Scientist: The target is a Tir chaperone protein (CesT) family protein from Succinivibrio dextrinosolvens: MENLKYQEYLQLLGKNLGLDLSFDENNVCEILVNSNDVVDIVANPDDHNLILSSVIAPDLPDPVSYSVIIDILDLALGPVLTRGGNCPVVGRDPENGMLVLYQVCTEAFIDNGFLPDIFMDFFKFKLSISQHLEKNAAKESSDKPAWIVTA

The starting nanobody, numbered sequentially, is: QVQLVESGGGSVQAGGSLRLSCAASGQTSVLLGRGWFRQAPGKEREGVAALDALEGSTYYADSVKGRFTVSLDNAKNTVYLQMNSLKPEDTALYYCAASSEYSTEVLNPSSYQYWGQGTQVTVSA

Colleague: All the structures and binding effects here come from computation rather than measurement.

Scientist: What does S29I/V30F/L32V do in the first round?

Colleague: In the binder's CDR1, Ser29 touches target Leu32, Val30 touches target Leu17 and Val33, and the binder's own Leu32 meets target Val33. The variant ranks lower than the start. Ile29 adds target Val33 and Ser35, Phe30 trades Val33 for Met120 and Phe123, and Val32 shifts to Phe123. These contacts don't explain the drop.

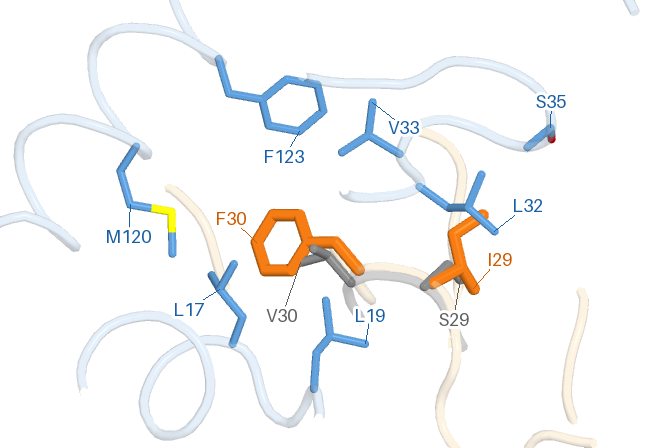
V30F and S29I near target Leu17, Leu32 and Phe123, with old side chains gray, new ones orange and target residues blue. The close-ups each come from a single predicted structure, whose polar contacts are dashed; the text goes by what most predictions agree on, which may be fewer bonds.

Scientist: What about S29L/E55R/E101D?

Colleague: Ser29 touches target Leu32, CDR2's Glu55 forms a salt bridge with target Lys124, and CDR3's Glu101 hydrogen-bonds to target Ser35. Predicted binding is far weaker, with no reliable placement. Arginine may repel Lys124, though its effect isn't isolated.

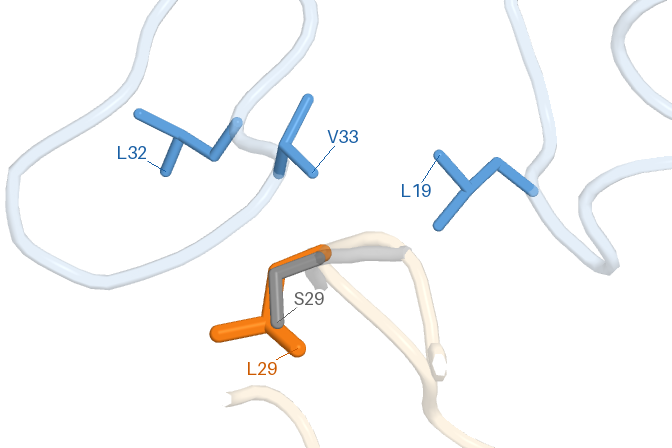
S29L beside target Leu19, Leu32 and Val33.

Scientist: And L32K/E55M?

Colleague: Binder Leu32 rests on target Val33, and Glu55 pairs with target Lys124. This ranks far below the start, and its binding arrangement is uncertain. Putting a charge beside a nonpolar surface while removing a salt bridge is probably costly.

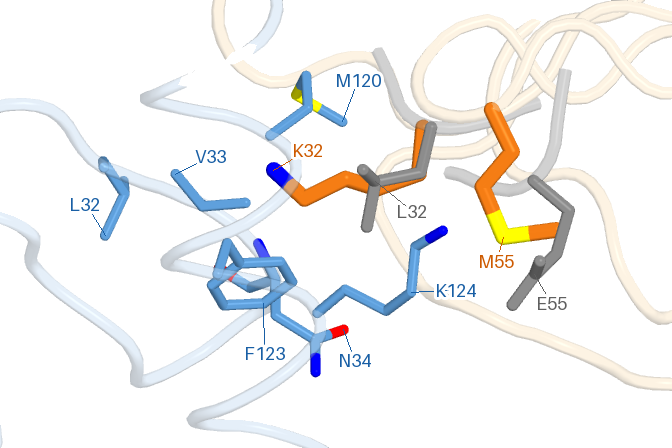
E55M and L32K overlaid on the earlier pose, near target Val33 and Lys124.

Scientist: How does L32D/Y102K fare?

Colleague: Besides the leucine on target Val33, this replaces CDR3's Tyr102, which touches target Leu127 and bonds through its backbone to target Asn34. It underperforms badly in silico, giving no dependable complex. Both new charges may be poorly suited to these hydrophobic neighbors.

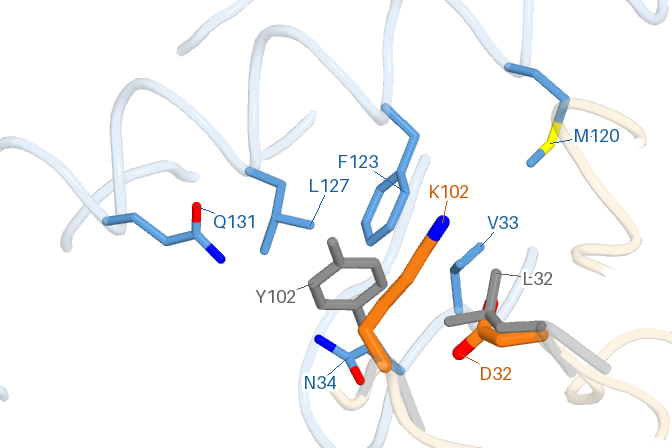
L32D and Y102K overlaid on the earlier pose, near target Val33, Asn34 and Leu127.

Scientist: What happens with S29I/A53F?

Colleague: Ser29 touches target Leu32, while CDR2's Ala53 only grazes target Met120. Predicted binding is stronger, making this the running best. Ile29 covers target Leu32, Val33 and Ser35, whereas Phe53 still only grazes Met120. Binder Ser100 gains a backbone hydrogen bond with target Ser35, although some packing elsewhere disappears. Better contact along the target strand may help, but neither replacement is tested alone.

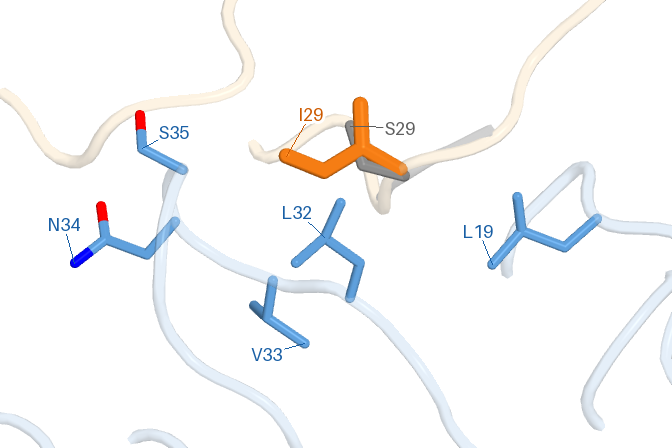
S29I beside target Leu32, Val33 and Ser35.

Scientist: From that design, what does F53I/Y102N do?

Colleague: Phe53 brushes target Met120, and Tyr102 contacts target Asn34 and Leu127. The pair is predicted to be tolerated, ranking about level, and isn't kept. Both new residues preserve those contacts. Binder Leu32 regains target Val33, while Glu55 loses its salt bridge. A backbone bond needs no aromatic ring, which may be why asparagine serves.

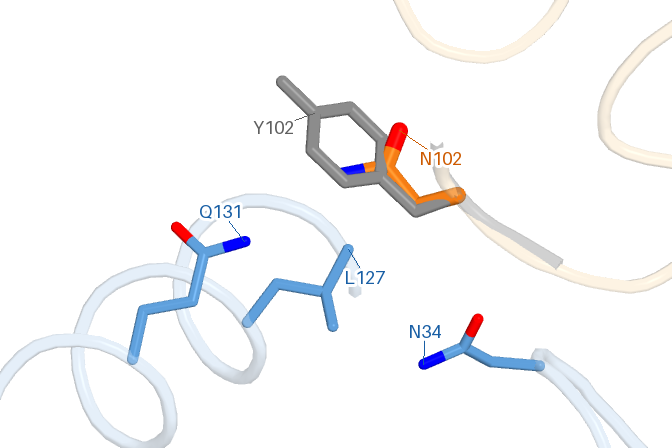
Y102N near target Asn34, Leu127 and Gln131.

Scientist: And L32G/F53W/Y102W?

Colleague: In the running best, binder Leu32 touches target Asn34 and Phe123, Phe53 skims target Met120, and Tyr102 meets target Asn34 and Leu127. The variant ranks far lower and cannot be placed reliably. Glycine may remove packing and loosen the loop, or the tryptophans may crowd the interface.

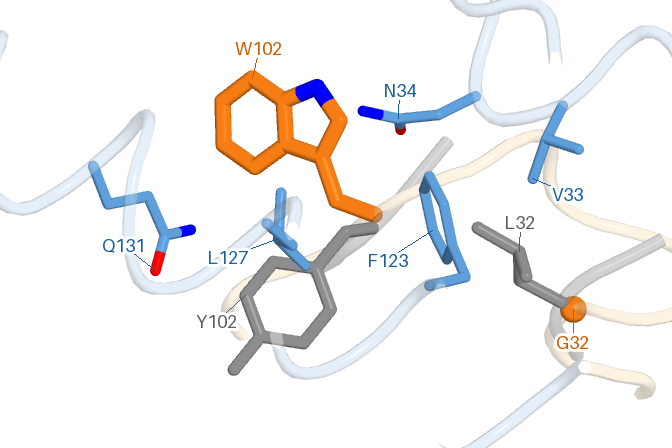
Y102W and L32G overlaid on the earlier pose, near target Asn34, Phe123 and Leu127.

Scientist: What comes of Q27H/I29Q/L32W?

Colleague: All lie in CDR1. Gln27 bonds to target Leu17's backbone and touches Gly18, Ile29 lies along target Leu32, Val33 and Ser35, and binder Leu32 meets target Asn34 and Phe123. This outperforms the running best in silico and takes its place.

His27 bonds to target Gly18's backbone, and Gln29 touches only target Leu32. Trp32 hydrogen-bonds to target Val33's backbone while lying against Val33, Met120 and Phe123. Binder Phe53 now settles against target Leu17 and Met120, and framework Asn74 bonds to target Asn16, though binder Ser100 loses its backbone bonds to the target. Tryptophan plausibly suits this spot because its broad ring spans strand and helix while its NH donates a hydrogen bond, but the other replacements may contribute.

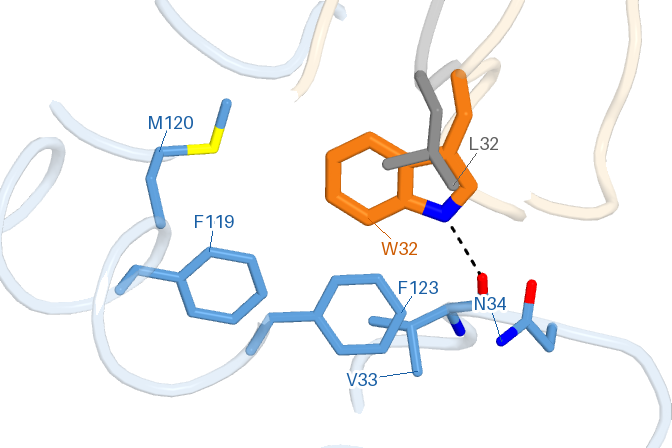
L32W among target Val33, Met120 and Phe123.

Scientist: With those carried forward, how about L54F/Y102D?

Colleague: CDR2's Leu54 sits against target Met120, Phe123 and Lys124, and Tyr102 contacts target Asn34 and Leu127. The pair is predicted to be very damaging. Phe54 trades Met120 for Leu127 and gains a backbone bond to Lys124, while Asp102 merely brushes Asn34. Binder Phe53 loses target Met120, and Glu55 loses its salt bridge. The ring may displace CDR2, and aspartate may be unwelcome near Leu127.

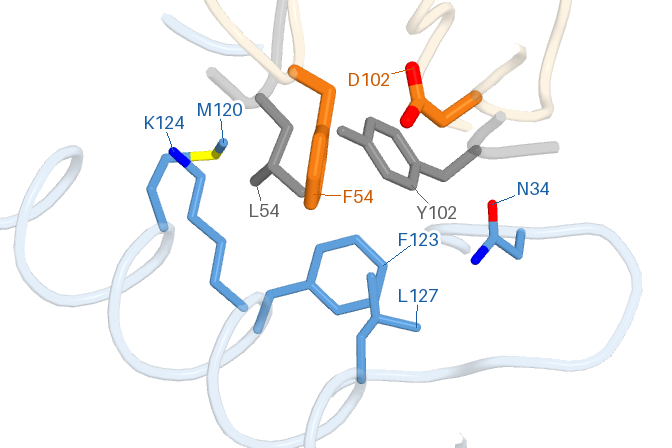
L54F and Y102D near target Asn34, Lys124 and Leu127.

Scientist: What about Q29M/E101T?

Colleague: Gln29 touches target Leu32, while Glu101 lies against target Asn34 and Ser35, hydrogen-bonding to the serine's side chain and backbone. Predicted binding is weaker. Met29 keeps the same partner, but Thr101 touches only target Ala151, and some framework contacts vanish. Threonine may be too short to maintain the Ser35 bonds.

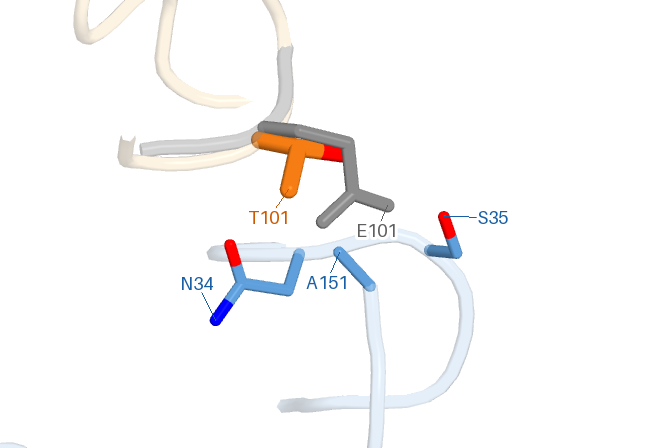
E101T with target Asn34, Ser35 and Ala151.

Scientist: And F53L/L54M/E101N?

Colleague: Phe53 touches target Leu17 and Met120, Leu54 meets target Met120, Phe123 and Lys124, and Glu101 engages target Asn34 and Ser35. This ranks below the running best. Asn101 keeps the Ser35 hydrogen bonds but loses the packing, and neither Leu53 nor Met54 reaches Met120. Uncovering that methionine may be part of the cost.

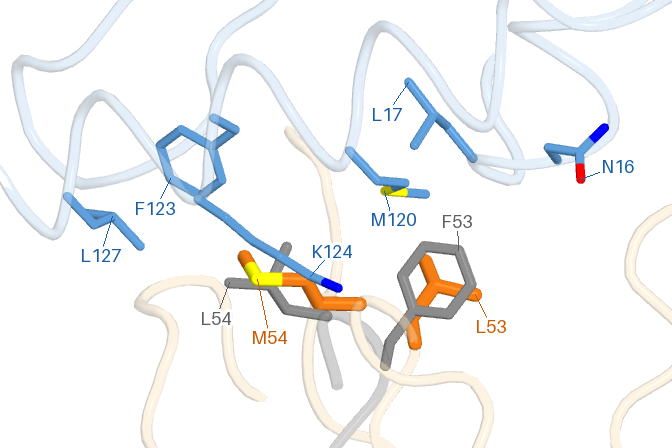
L54M and F53L near target Leu17, Met120 and Phe123.

Scientist: How does Q29M/W32I/E55S turn out?

Colleague: Gln29 touches target Leu32, Trp32 spans target Val33, Met120 and Phe123, and Glu55 pairs with target Lys124. The variant underperforms heavily in silico. Met29 adds target Asn34 and Ser35, but Ile32 hardly reaches Val33 and Ser55 has no lasting partner. Losing both ring and salt bridge probably outweighs the gains.

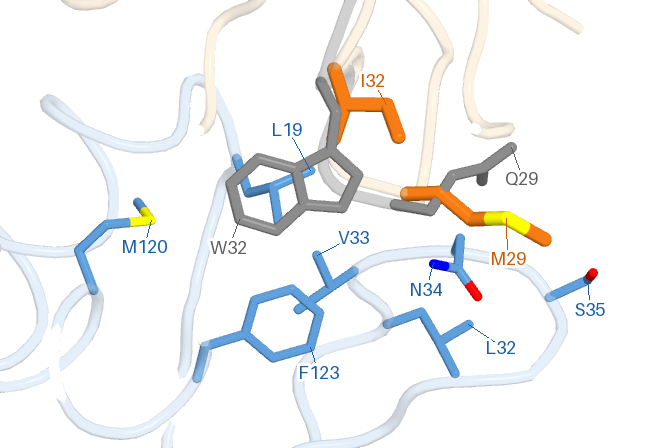
Q29M and W32I near target Leu32, Val33 and Phe123.

Scientist: What does W32L/E101D do?

Colleague: Trp32 links target Val33 to Met120 and Phe123, and Glu101 engages target Asn34 and Ser35. The replacements are predicted to be damaging. Binder Leu32 touches target Val33 and Asn34 without the hydrogen bond or helix contacts, and Asp101 keeps only the bond to Ser35's side chain. Both smaller residues seem to lack reach.

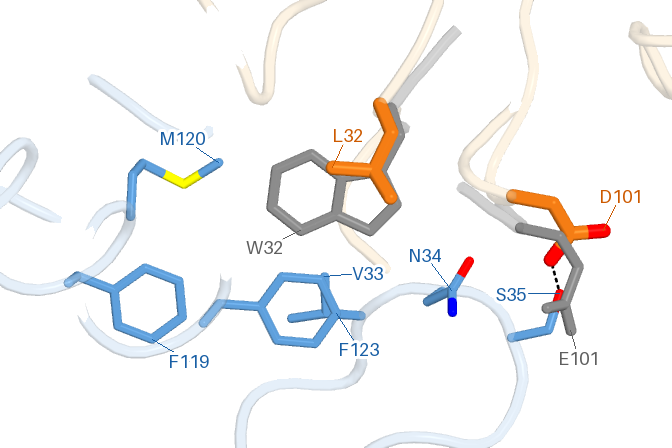
W32L and E101D near target Val33, Ser35 and Phe123.

Scientist: And V30A/Y102T?

Colleague: Val30 touches target Leu17 and pairs backbone to backbone with target Leu32, while Tyr102 contacts target Asn34 and Leu127. Predicted binding is much weaker, with no trustworthy arrangement. The smaller side chains may remove packing that supports the backbone bonds. Since asparagine at 102 appears tolerated earlier, losing the ring alone is a doubtful explanation.

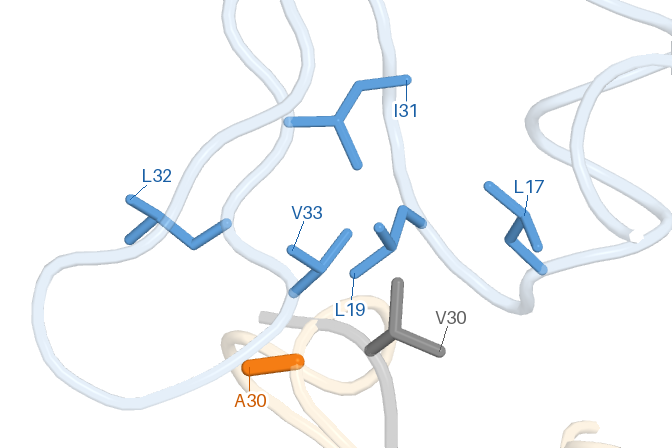
V30A overlaid on the earlier pose, near target Leu17, Leu32 and Val33.

Scientist: What happens with Q29W/W32Y?

Colleague: Gln29 rests on target Leu32, and Trp32 bonds to target Val33 while touching Met120 and Phe123. The design ranks far lower, and its placement is unresolved. Tyrosine may miss tryptophan's bonding geometry, or Trp29 may be too bulky.

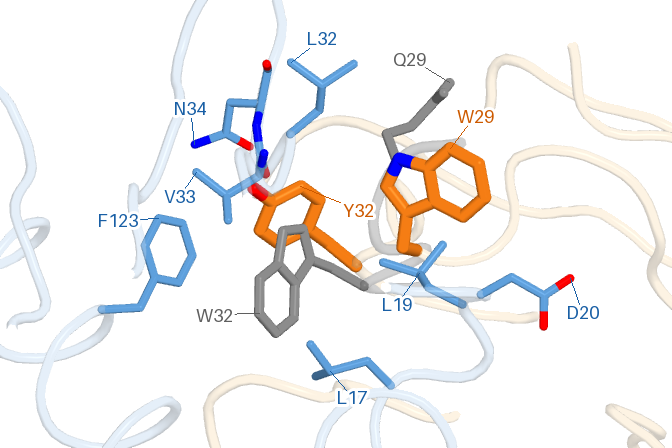
W32Y and Q29W overlaid on the earlier pose, near target Leu32, Val33 and Phe123.

Scientist: How about W32Y/L54I?

Colleague: Trp32 and Leu54 share target Met120 and Phe123, and also touch Val33 and Lys124 respectively. This falls far below the running best in silico, with no reliable complex. Suspicion of tyrosine grows, though it is never tested alone, and isoleucine's branching near the backbone could also fit poorly.

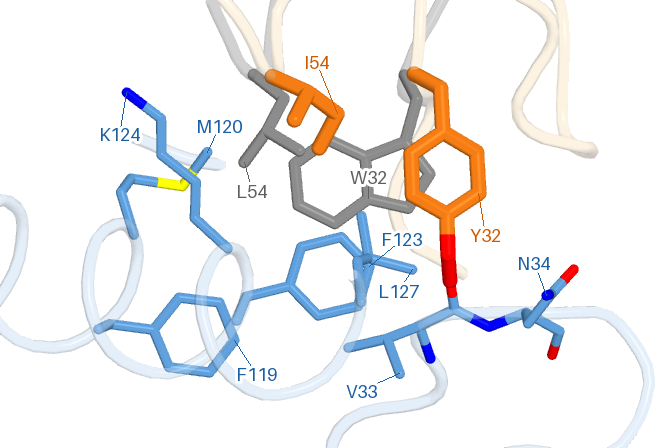
W32Y and L54I near target Val33, Met120 and Phe123.

Scientist: Which design is best overall?

Colleague: The one from round eight, which carries Q27H/S29Q/L32W/A53F and ranks far higher than the start: QVQLVESGGGSVQAGGSLRLSCAASGHTQVLWGRGWFRQAPGKEREGVAALDFLEGSTYYADSVKGRFTVSLDNAKNTVYLQMNSLKPEDTALYYCAASSEYSTEVLNPSSYQYWGQGTQVTVSA

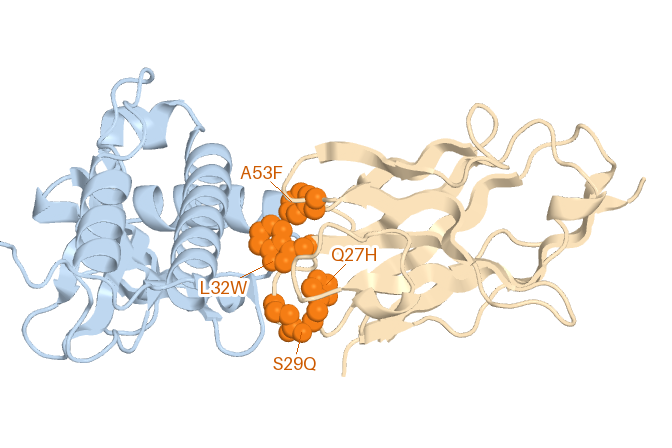
The final complex, with the target pale blue, the binder pale orange and side chains differing from the start as orange spheres.

Scientist: What does this target want from a binder?

Colleague: The predictions favor hydrogen bonds along target Leu32 to Ser35, combined with hydrophobic cover over target Leu17, Met120 and Phe123. Binder Trp32 does both, as does Val30 through its backbone and side chain, while Phe53 and Leu54 extend the cover.

Around that core, they favor glutamate at binder position 55 for target Lys124, glutamate at 101 for target Ser35, and a neutral residue at 102, tyrosine or possibly asparagine, that retains target Asn34 and Leu127. They disfavor charges at binder positions 32 and 102, smaller residues in place of Trp32 or Glu101, and CDR2 replacements that give up target Met120 or the salt bridge. Every round combines replacements, so these preferences for single positions remain inferences.